# Fitting a nanobody to a putative epoxide hydrolase

The surface this nanobody covers, on a putative epoxide hydrolase from Erythrobacteraceae, is largely helical and hydrophobic. One stretch runs from the target's Ala49 to Ala57 and another from Leu115 to Glu123, with loop residues such as Leu38 and Pro87 alongside.

Target: MRKPEDVVDAMIAACNARDIESALACFDEDVFYHNVPLEPVTGHAGVRAVLEPFLGAAQEVDWVVHKSVSNGVDCVMNERTDRFLMPKGWAEMPVMGVFEVKDGKISAWRDYFDLAAAKPLLEG

Starting nanobody: EVQLVESGGGLVQTGGSLRLSCTASGSNFNLDIMGWYRQVPGTQYELVAGILGPNLLLYEDSVKGRFTISRDNAKNTLYLQMNSLKPEDTGMYYCAGRRSGVFRQSWGQGTQVTVSS

All structures and binding effects here are computed, and only experiments could confirm them. Each mutant is compared with the template, the best design so far. Swaps are always in the nanobody, and numbering is sequential rather than by an antibody scheme.

## 1. Ile33Leu

Problem: Ile33, in CDR1, rests against the target's Ala57 and Leu122. Can its isomer stand in?

Solution: The swap is predicted to impair binding. Leucine reaches both partners, but the nanobody's Arg98 loses its hydrogen bond to the target's Leu121 backbone. The different branching may disturb this neighbor.

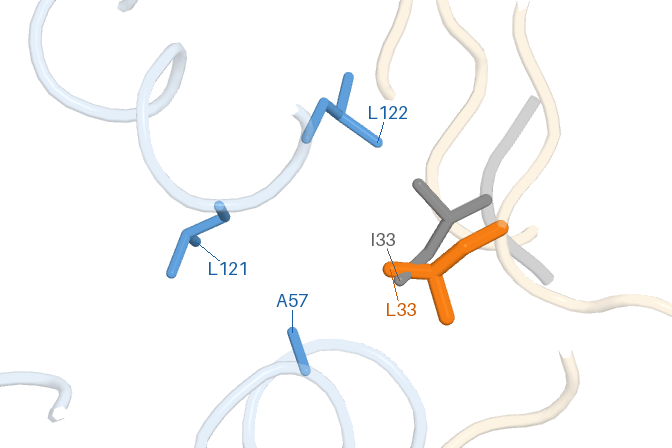
Ile33Leu near Ala57, Leu121 and Leu122, with the old side chain gray, the new one orange and target residues blue. These views use one predicted model apiece and draw its polar contacts as dashes; the text counts only contacts that most of the models share.

## 2. Phe103Leu

Problem: Phe103, in CDR3, covers the target's Ala57, Ala58, Gln59 and Pro87. What does removing its ring do?

Solution: The change is predicted to be harmless, with no gain, so the template stays. Leucine keeps only Ala58 and Gln59, but new contacts may compensate, including a salt bridge from the nanobody's Glu60 to the target's Lys119.

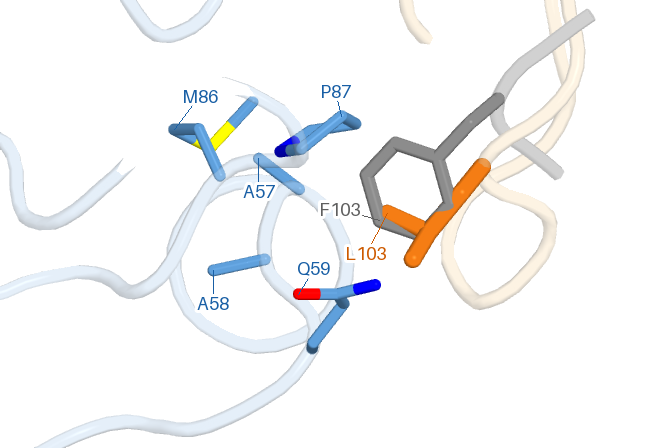
Phe103Leu beside the target's Ala57, Ala58, Gln59 and Pro87.

## 3. Ser100Met

Problem: Ser100, in CDR3, touches the target's Gly56. How does a longer, nonpolar side chain fare?

Solution: This mutant comes out ahead in the prediction and becomes the template. Methionine adds the target's Glu52 and Pro53, probably burying helix surface beyond serine's reach.

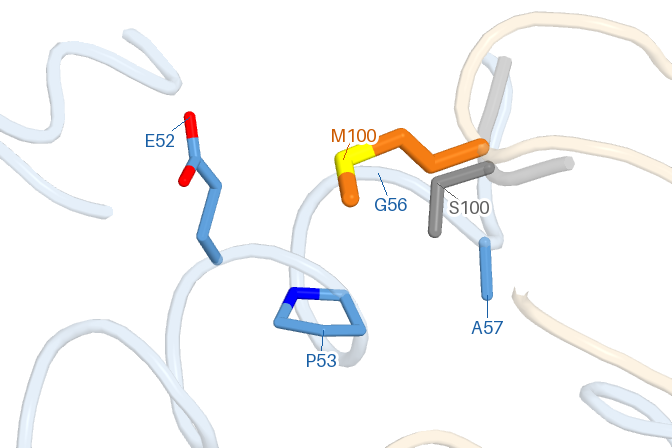
Ser100Met with the target's Glu52, Pro53 and Gly56.

## 4. Ile51Tyr, Leu58Phe and Phe103Trp

Problem: In CDR2, Ile51 grazes the target's Leu122, while Leu58 meets Leu115, Lys119 and Leu122. Phe103 lies over the target's Ala57 to Gln59 and Pro87. What if all three grow?

Solution: The trio is predicted to be harmful. Tyrosine and tryptophan add no partners, Phe58 misses Leu115, and the nanobody's Pro54 leaves the target's Ala49 and Val50. Bulk may shift CDR2, though no single swap can be blamed.

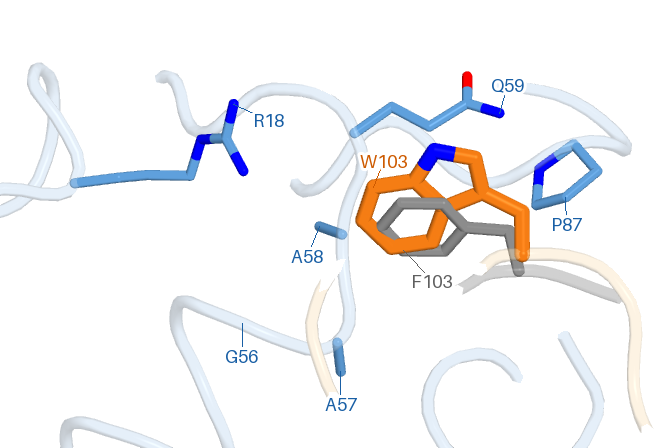
Phe103Trp near the target's Ala57, Ala58, Gln59 and Pro87.

## 5. Gln105Asn

Problem: Gln105, in CDR3, only brushes the target's Leu122 and Glu123. Does shortening it matter?

Solution: The swap is predicted to improve binding and joins the template. Asparagine hydrogen-bonds to Glu123's backbone, and the nanobody's Arg98 gains a bond to Leu122's. The shorter amide seems better placed for this helix end.

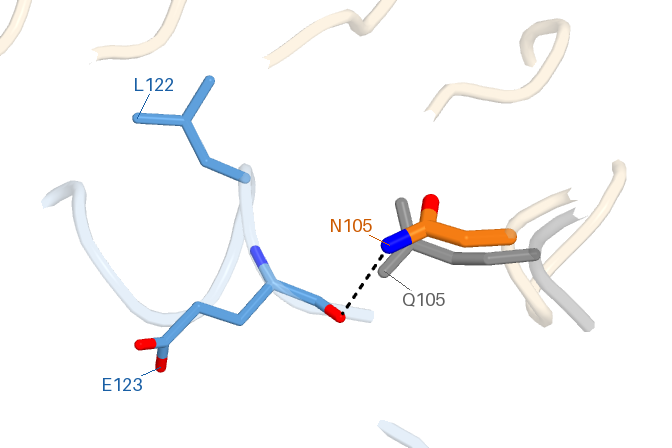
Gln105Asn beside the target's Leu122 and Glu123.

## 6. Val102Thr

Problem: Val102, in CDR3, has no lasting contact with the target. What happens when a hydroxyl replaces one methyl?

Solution: The mutant comes out behind in the prediction. Threonine makes no lasting contact either, so the interface offers no explanation.

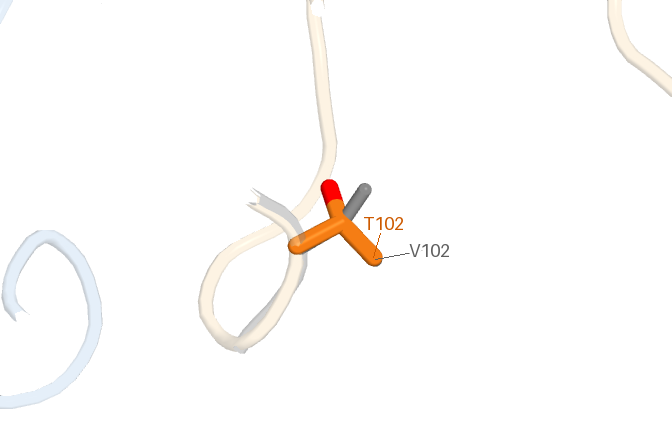
Val102Thr, with no target residue close enough to draw.

## 7. Ile33Val

Problem: Ile33 spans the target's Ala57 and Leu122. Will the same branching with one carbon fewer serve?

Solution: Binding is predicted to suffer. Valine loses Ala57, and the nanobody's Met100 slips off the target's Pro53. Together with the leucine mutant, this suggests that both length and shape count.

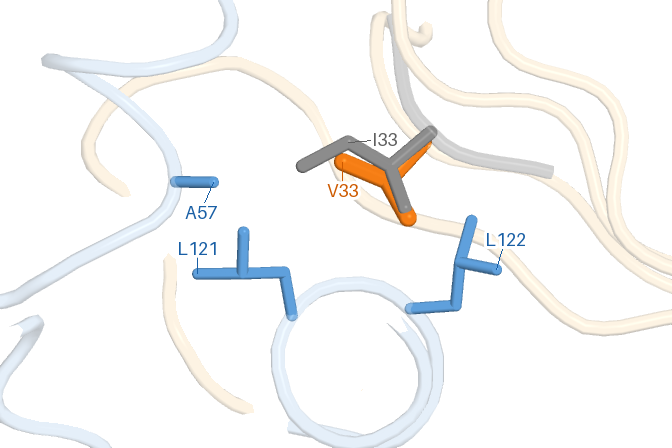
Ile33Val near the target's Ala57 and Leu122.

## 8. Gly53His

Problem: Gly53, in CDR2, sits just within reach of the target's Pro53. What does adding a side chain do?

Solution: It is predicted to be very harmful. Histidine meets the target's Val50 and Pro53, but the nanobody's Pro54 loses Ala49 and Val50, and its Asn55 stops packing against Leu38. The ring probably pries the loop away.

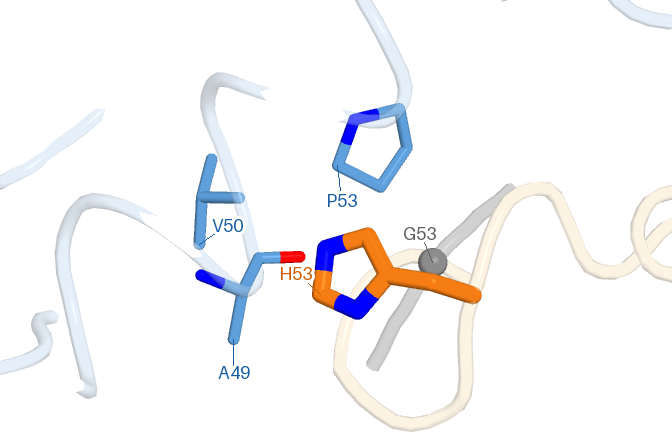
Gly53His facing the target's Ala49, Val50 and Pro53.

## 9. Pro54Phe, Asn55Asp and Asn105Tyr

Problem: Pro54 lies on the target's Ala49 and Val50. Asn55 touches the target's Leu38 and bonds to its Glu39 backbone, while Asn105 bonds to its Glu123 backbone. How do two rings and an acid compare?

Solution: Together they are predicted to impair binding. Phe54 keeps proline's partners, and Tyr105 keeps its bond while adding packing on the target's Glu123 and Gly124. However, Asp55 loses its bond, and the nanobody's Arg98 loses one to the target's Leu122. Aspartate cannot donate a hydrogen bond as asparagine does, which may contribute, but the effects are inseparable.

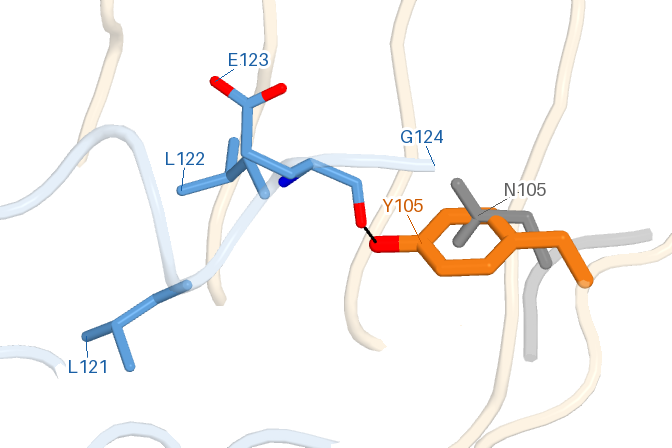
Asn105Tyr beside the target's Leu122, Glu123 and Gly124.

## 10. Leu52Tyr, Asn55Phe and Leu57Phe

Problem: Leu52 contacts the target's Pro53 and Leu121, Asn55 engages its Leu38 and Glu39, and Leu57 skims its Leu38 and Leu115. How does CDR2 take three aromatics?

Solution: The mutant falls far behind in the prediction. No reliable binding arrangement emerges, so crowding is only a guess.

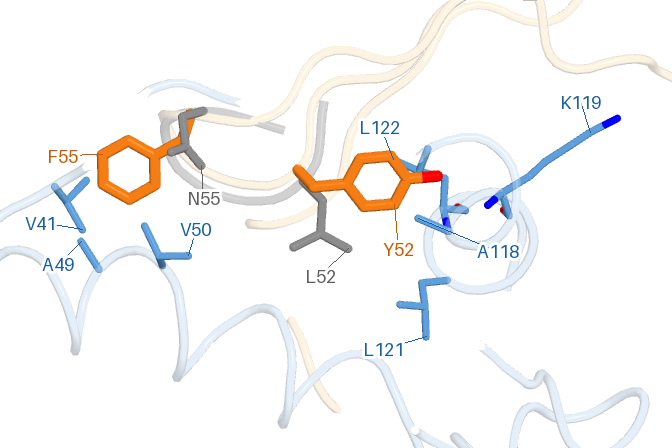
Leu52Tyr and Asn55Phe laid onto the earlier design's pose, near the target's Val50, Leu121 and Leu122.

## 11. Ile51Phe

Problem: Ile51 makes only glancing contact with the target's Leu122. Does a ring change anything?

Solution: Predicted binding is essentially unchanged, and the template stays. Phenylalanine remains at the margin, while gains and losses elsewhere appear to cancel.

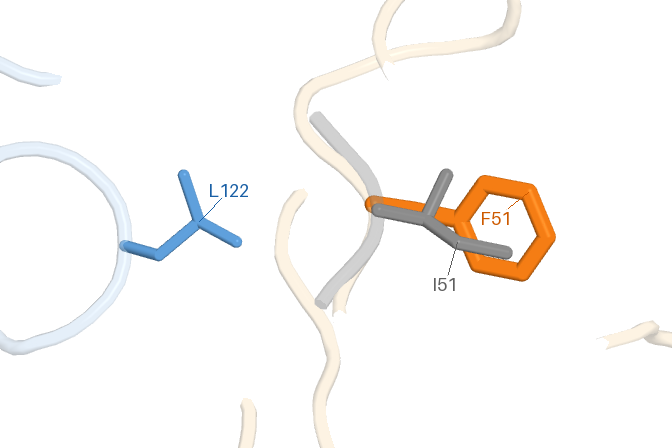
Ile51Phe near the target's Leu122.

## 12. Asp32Glu

Problem: Asp32, in CDR1, has no consistent partner on the target. What does a longer acid do?

Solution: It is predicted to be harmless but no help, and is not kept. Glutamate just reaches the target's Pro53, probably too lightly to matter.

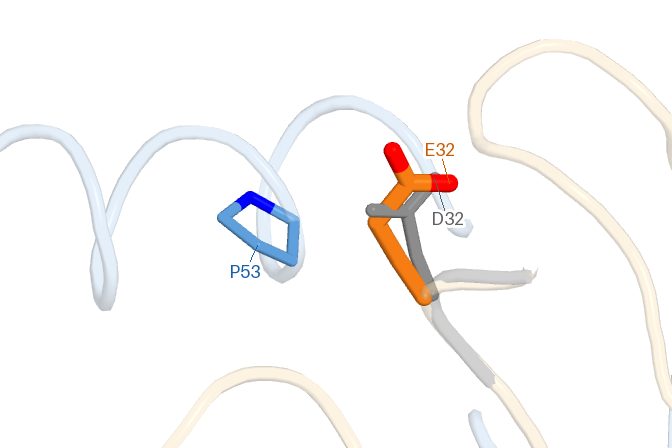
Asp32Glu near the target's Pro53.

## 13. Asn105Val

Problem: Asn105 hydrogen-bonds to the target's Glu123 backbone. Can a similarly sized nonpolar residue replace it?

Solution: The swap is predicted to impair binding severely, and the complex cannot be placed with confidence. Unlike glutamine, asparagine and tyrosine, valine has no polar group to offer the target's backbone, which may be why.

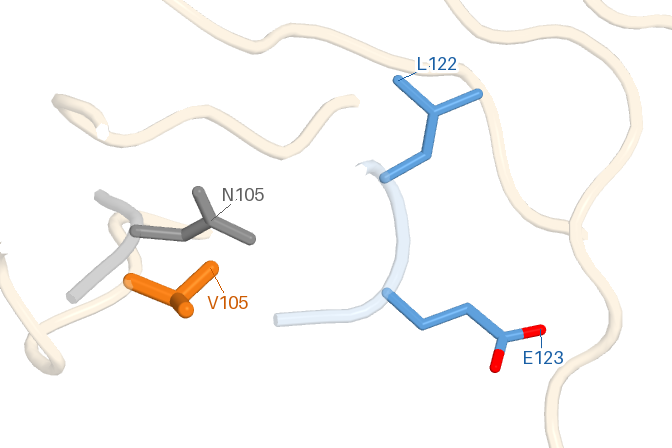
Asn105Val with the target's Leu122 and Glu123.

## 14. Phe29Ser, Phe103Leu and Arg104Pro

Problem: Phe29 and Arg104 have no stable target contacts, while Phe103 covers the target's Ala57 to Gln59 and Pro87. What follows when all three shrink?

Solution: The combination is predicted to be helpful, and all three swaps enter the template. Leu103 trades Ala57 for the target's Gly124. The nanobody's Leu58 gains the target's Ala116 and Ala118, and its framework Tyr37 reaches Glu123. Ser29 and Pro104 stay clear of the target, though proline might stiffen CDR3. Phe103Leu alone was neutral in an earlier template, so the credit goes to the group.

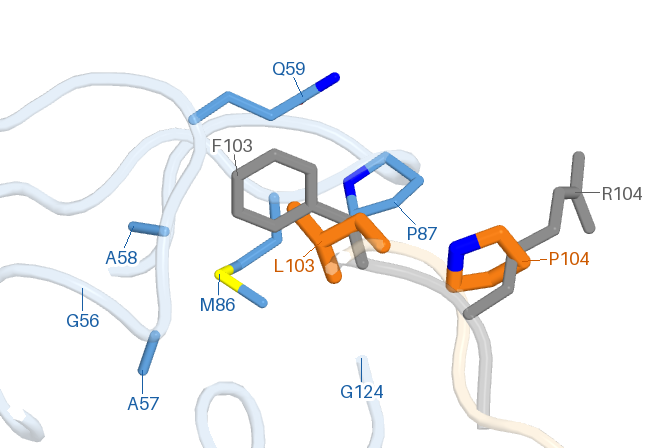
Phe103Leu and Arg104Pro near the target's Ala58, Gln59, Pro87 and Gly124.

## 15. Gly53Ile

Problem: Gly53 still only skirts the target's Pro53. How does an aliphatic side chain fare here?

Solution: The prediction puts this mutant far behind. Like histidine, isoleucine meets the target's Val50 and Pro53 while the nanobody's Pro54 loses Ala49 and Val50. Two chemistries with the same effect suggest a lack of room, or a loop needing glycine's flexibility.

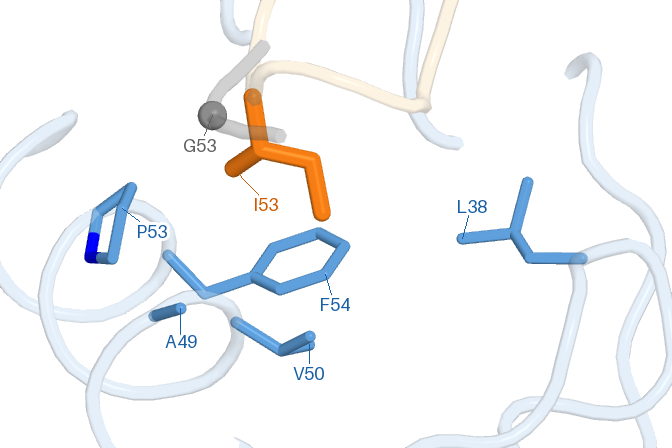
Gly53Ile facing the target's Ala49, Val50 and Pro53.

## 16. Leu58His

Problem: Leu58 now nestles against the target's Leu115, Ala116, Ala118, Lys119 and Leu122. What does a polar ring do there?

Solution: A large loss of binding is predicted. Histidine retains only Lys119 and Leu122, as phenylalanine did. A flat ring, especially a polar one, seems ill suited to this greasy helix face.

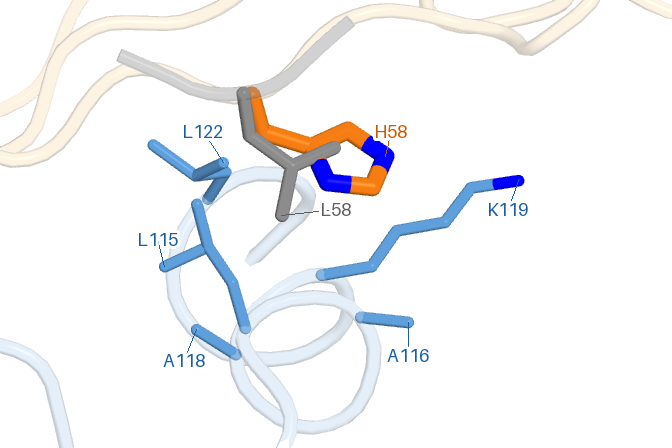
Leu58His against the target's Leu115, Ala116, Ala118, Lys119 and Leu122.

## 17. Gly101Thr

Problem: Gly101, in CDR3, shares a backbone-to-backbone hydrogen bond with the target's Gly56. What does a small side chain change?

Solution: The swap is predicted to be strongly harmful. Threonine touches the target's Ala57, but the bond disappears. Glycine probably allows the close approach it requires.

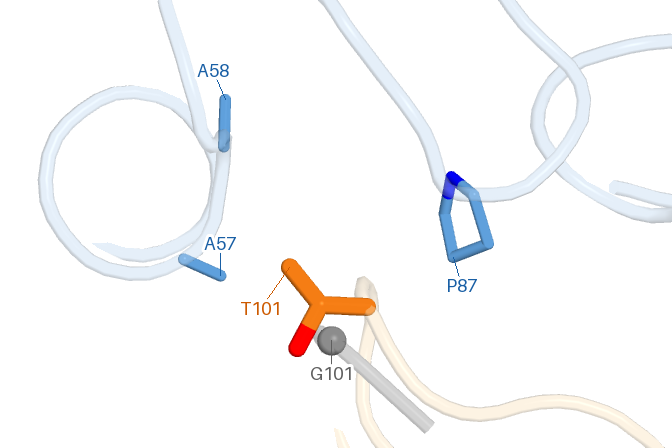
Gly101Thr near the target's Ala57, Ala58 and Pro87, with the old binder laid onto the new pose.

## What this target wants

The best design is mutant 14, carrying Phe29Ser, Ser100Met, Phe103Leu, Arg104Pro and Gln105Asn. It comes out far ahead of the start in the prediction, with a confidently modelled interface.

Final nanobody: EVQLVESGGGLVQTGGSLRLSCTASGSNSNLDIMGWYRQVPGTQYELVAGILGPNLLLYEDSVKGRFTISRDNAKNTLYLQMNSLKPEDTGMYYCAGRRMGVLPNSWGQGTQVTVSS

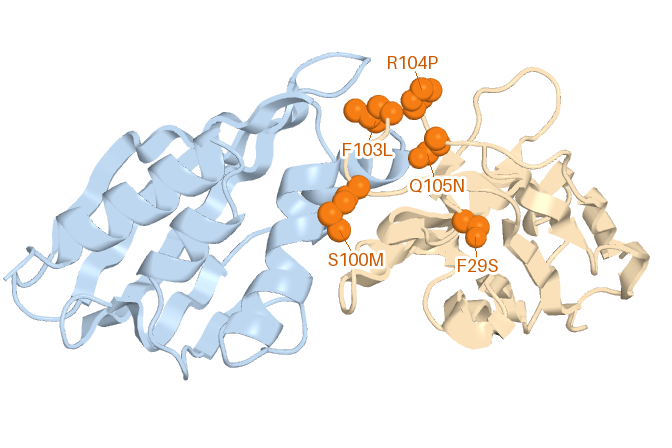
The final complex, with the target pale blue, the nanobody pale orange and changed side chains as orange spheres.

The predictions favor aliphatic side chains on the target's helices: nanobody Ile33 between Ala57 and Leu122, Leu58 along Leu115 to Leu122, and Met100 over Glu52, Pro53 and Gly56. The nanobody's Leu47, Leu52, Pro54 and Leu56 complete the packing, while its position 103 accepts leucine or phenylalanine.

Around that core, they favor hydrogen bonds to the target's backbone, made by the nanobody's Tyr37, Asn55, Arg98, Gly101 and Asn105. They argue for keeping glycine at nanobody positions 53 and 101, and against reshaping Ile33, putting histidine at 58 or valine at 105, and loading CDR2 with several aromatics at once.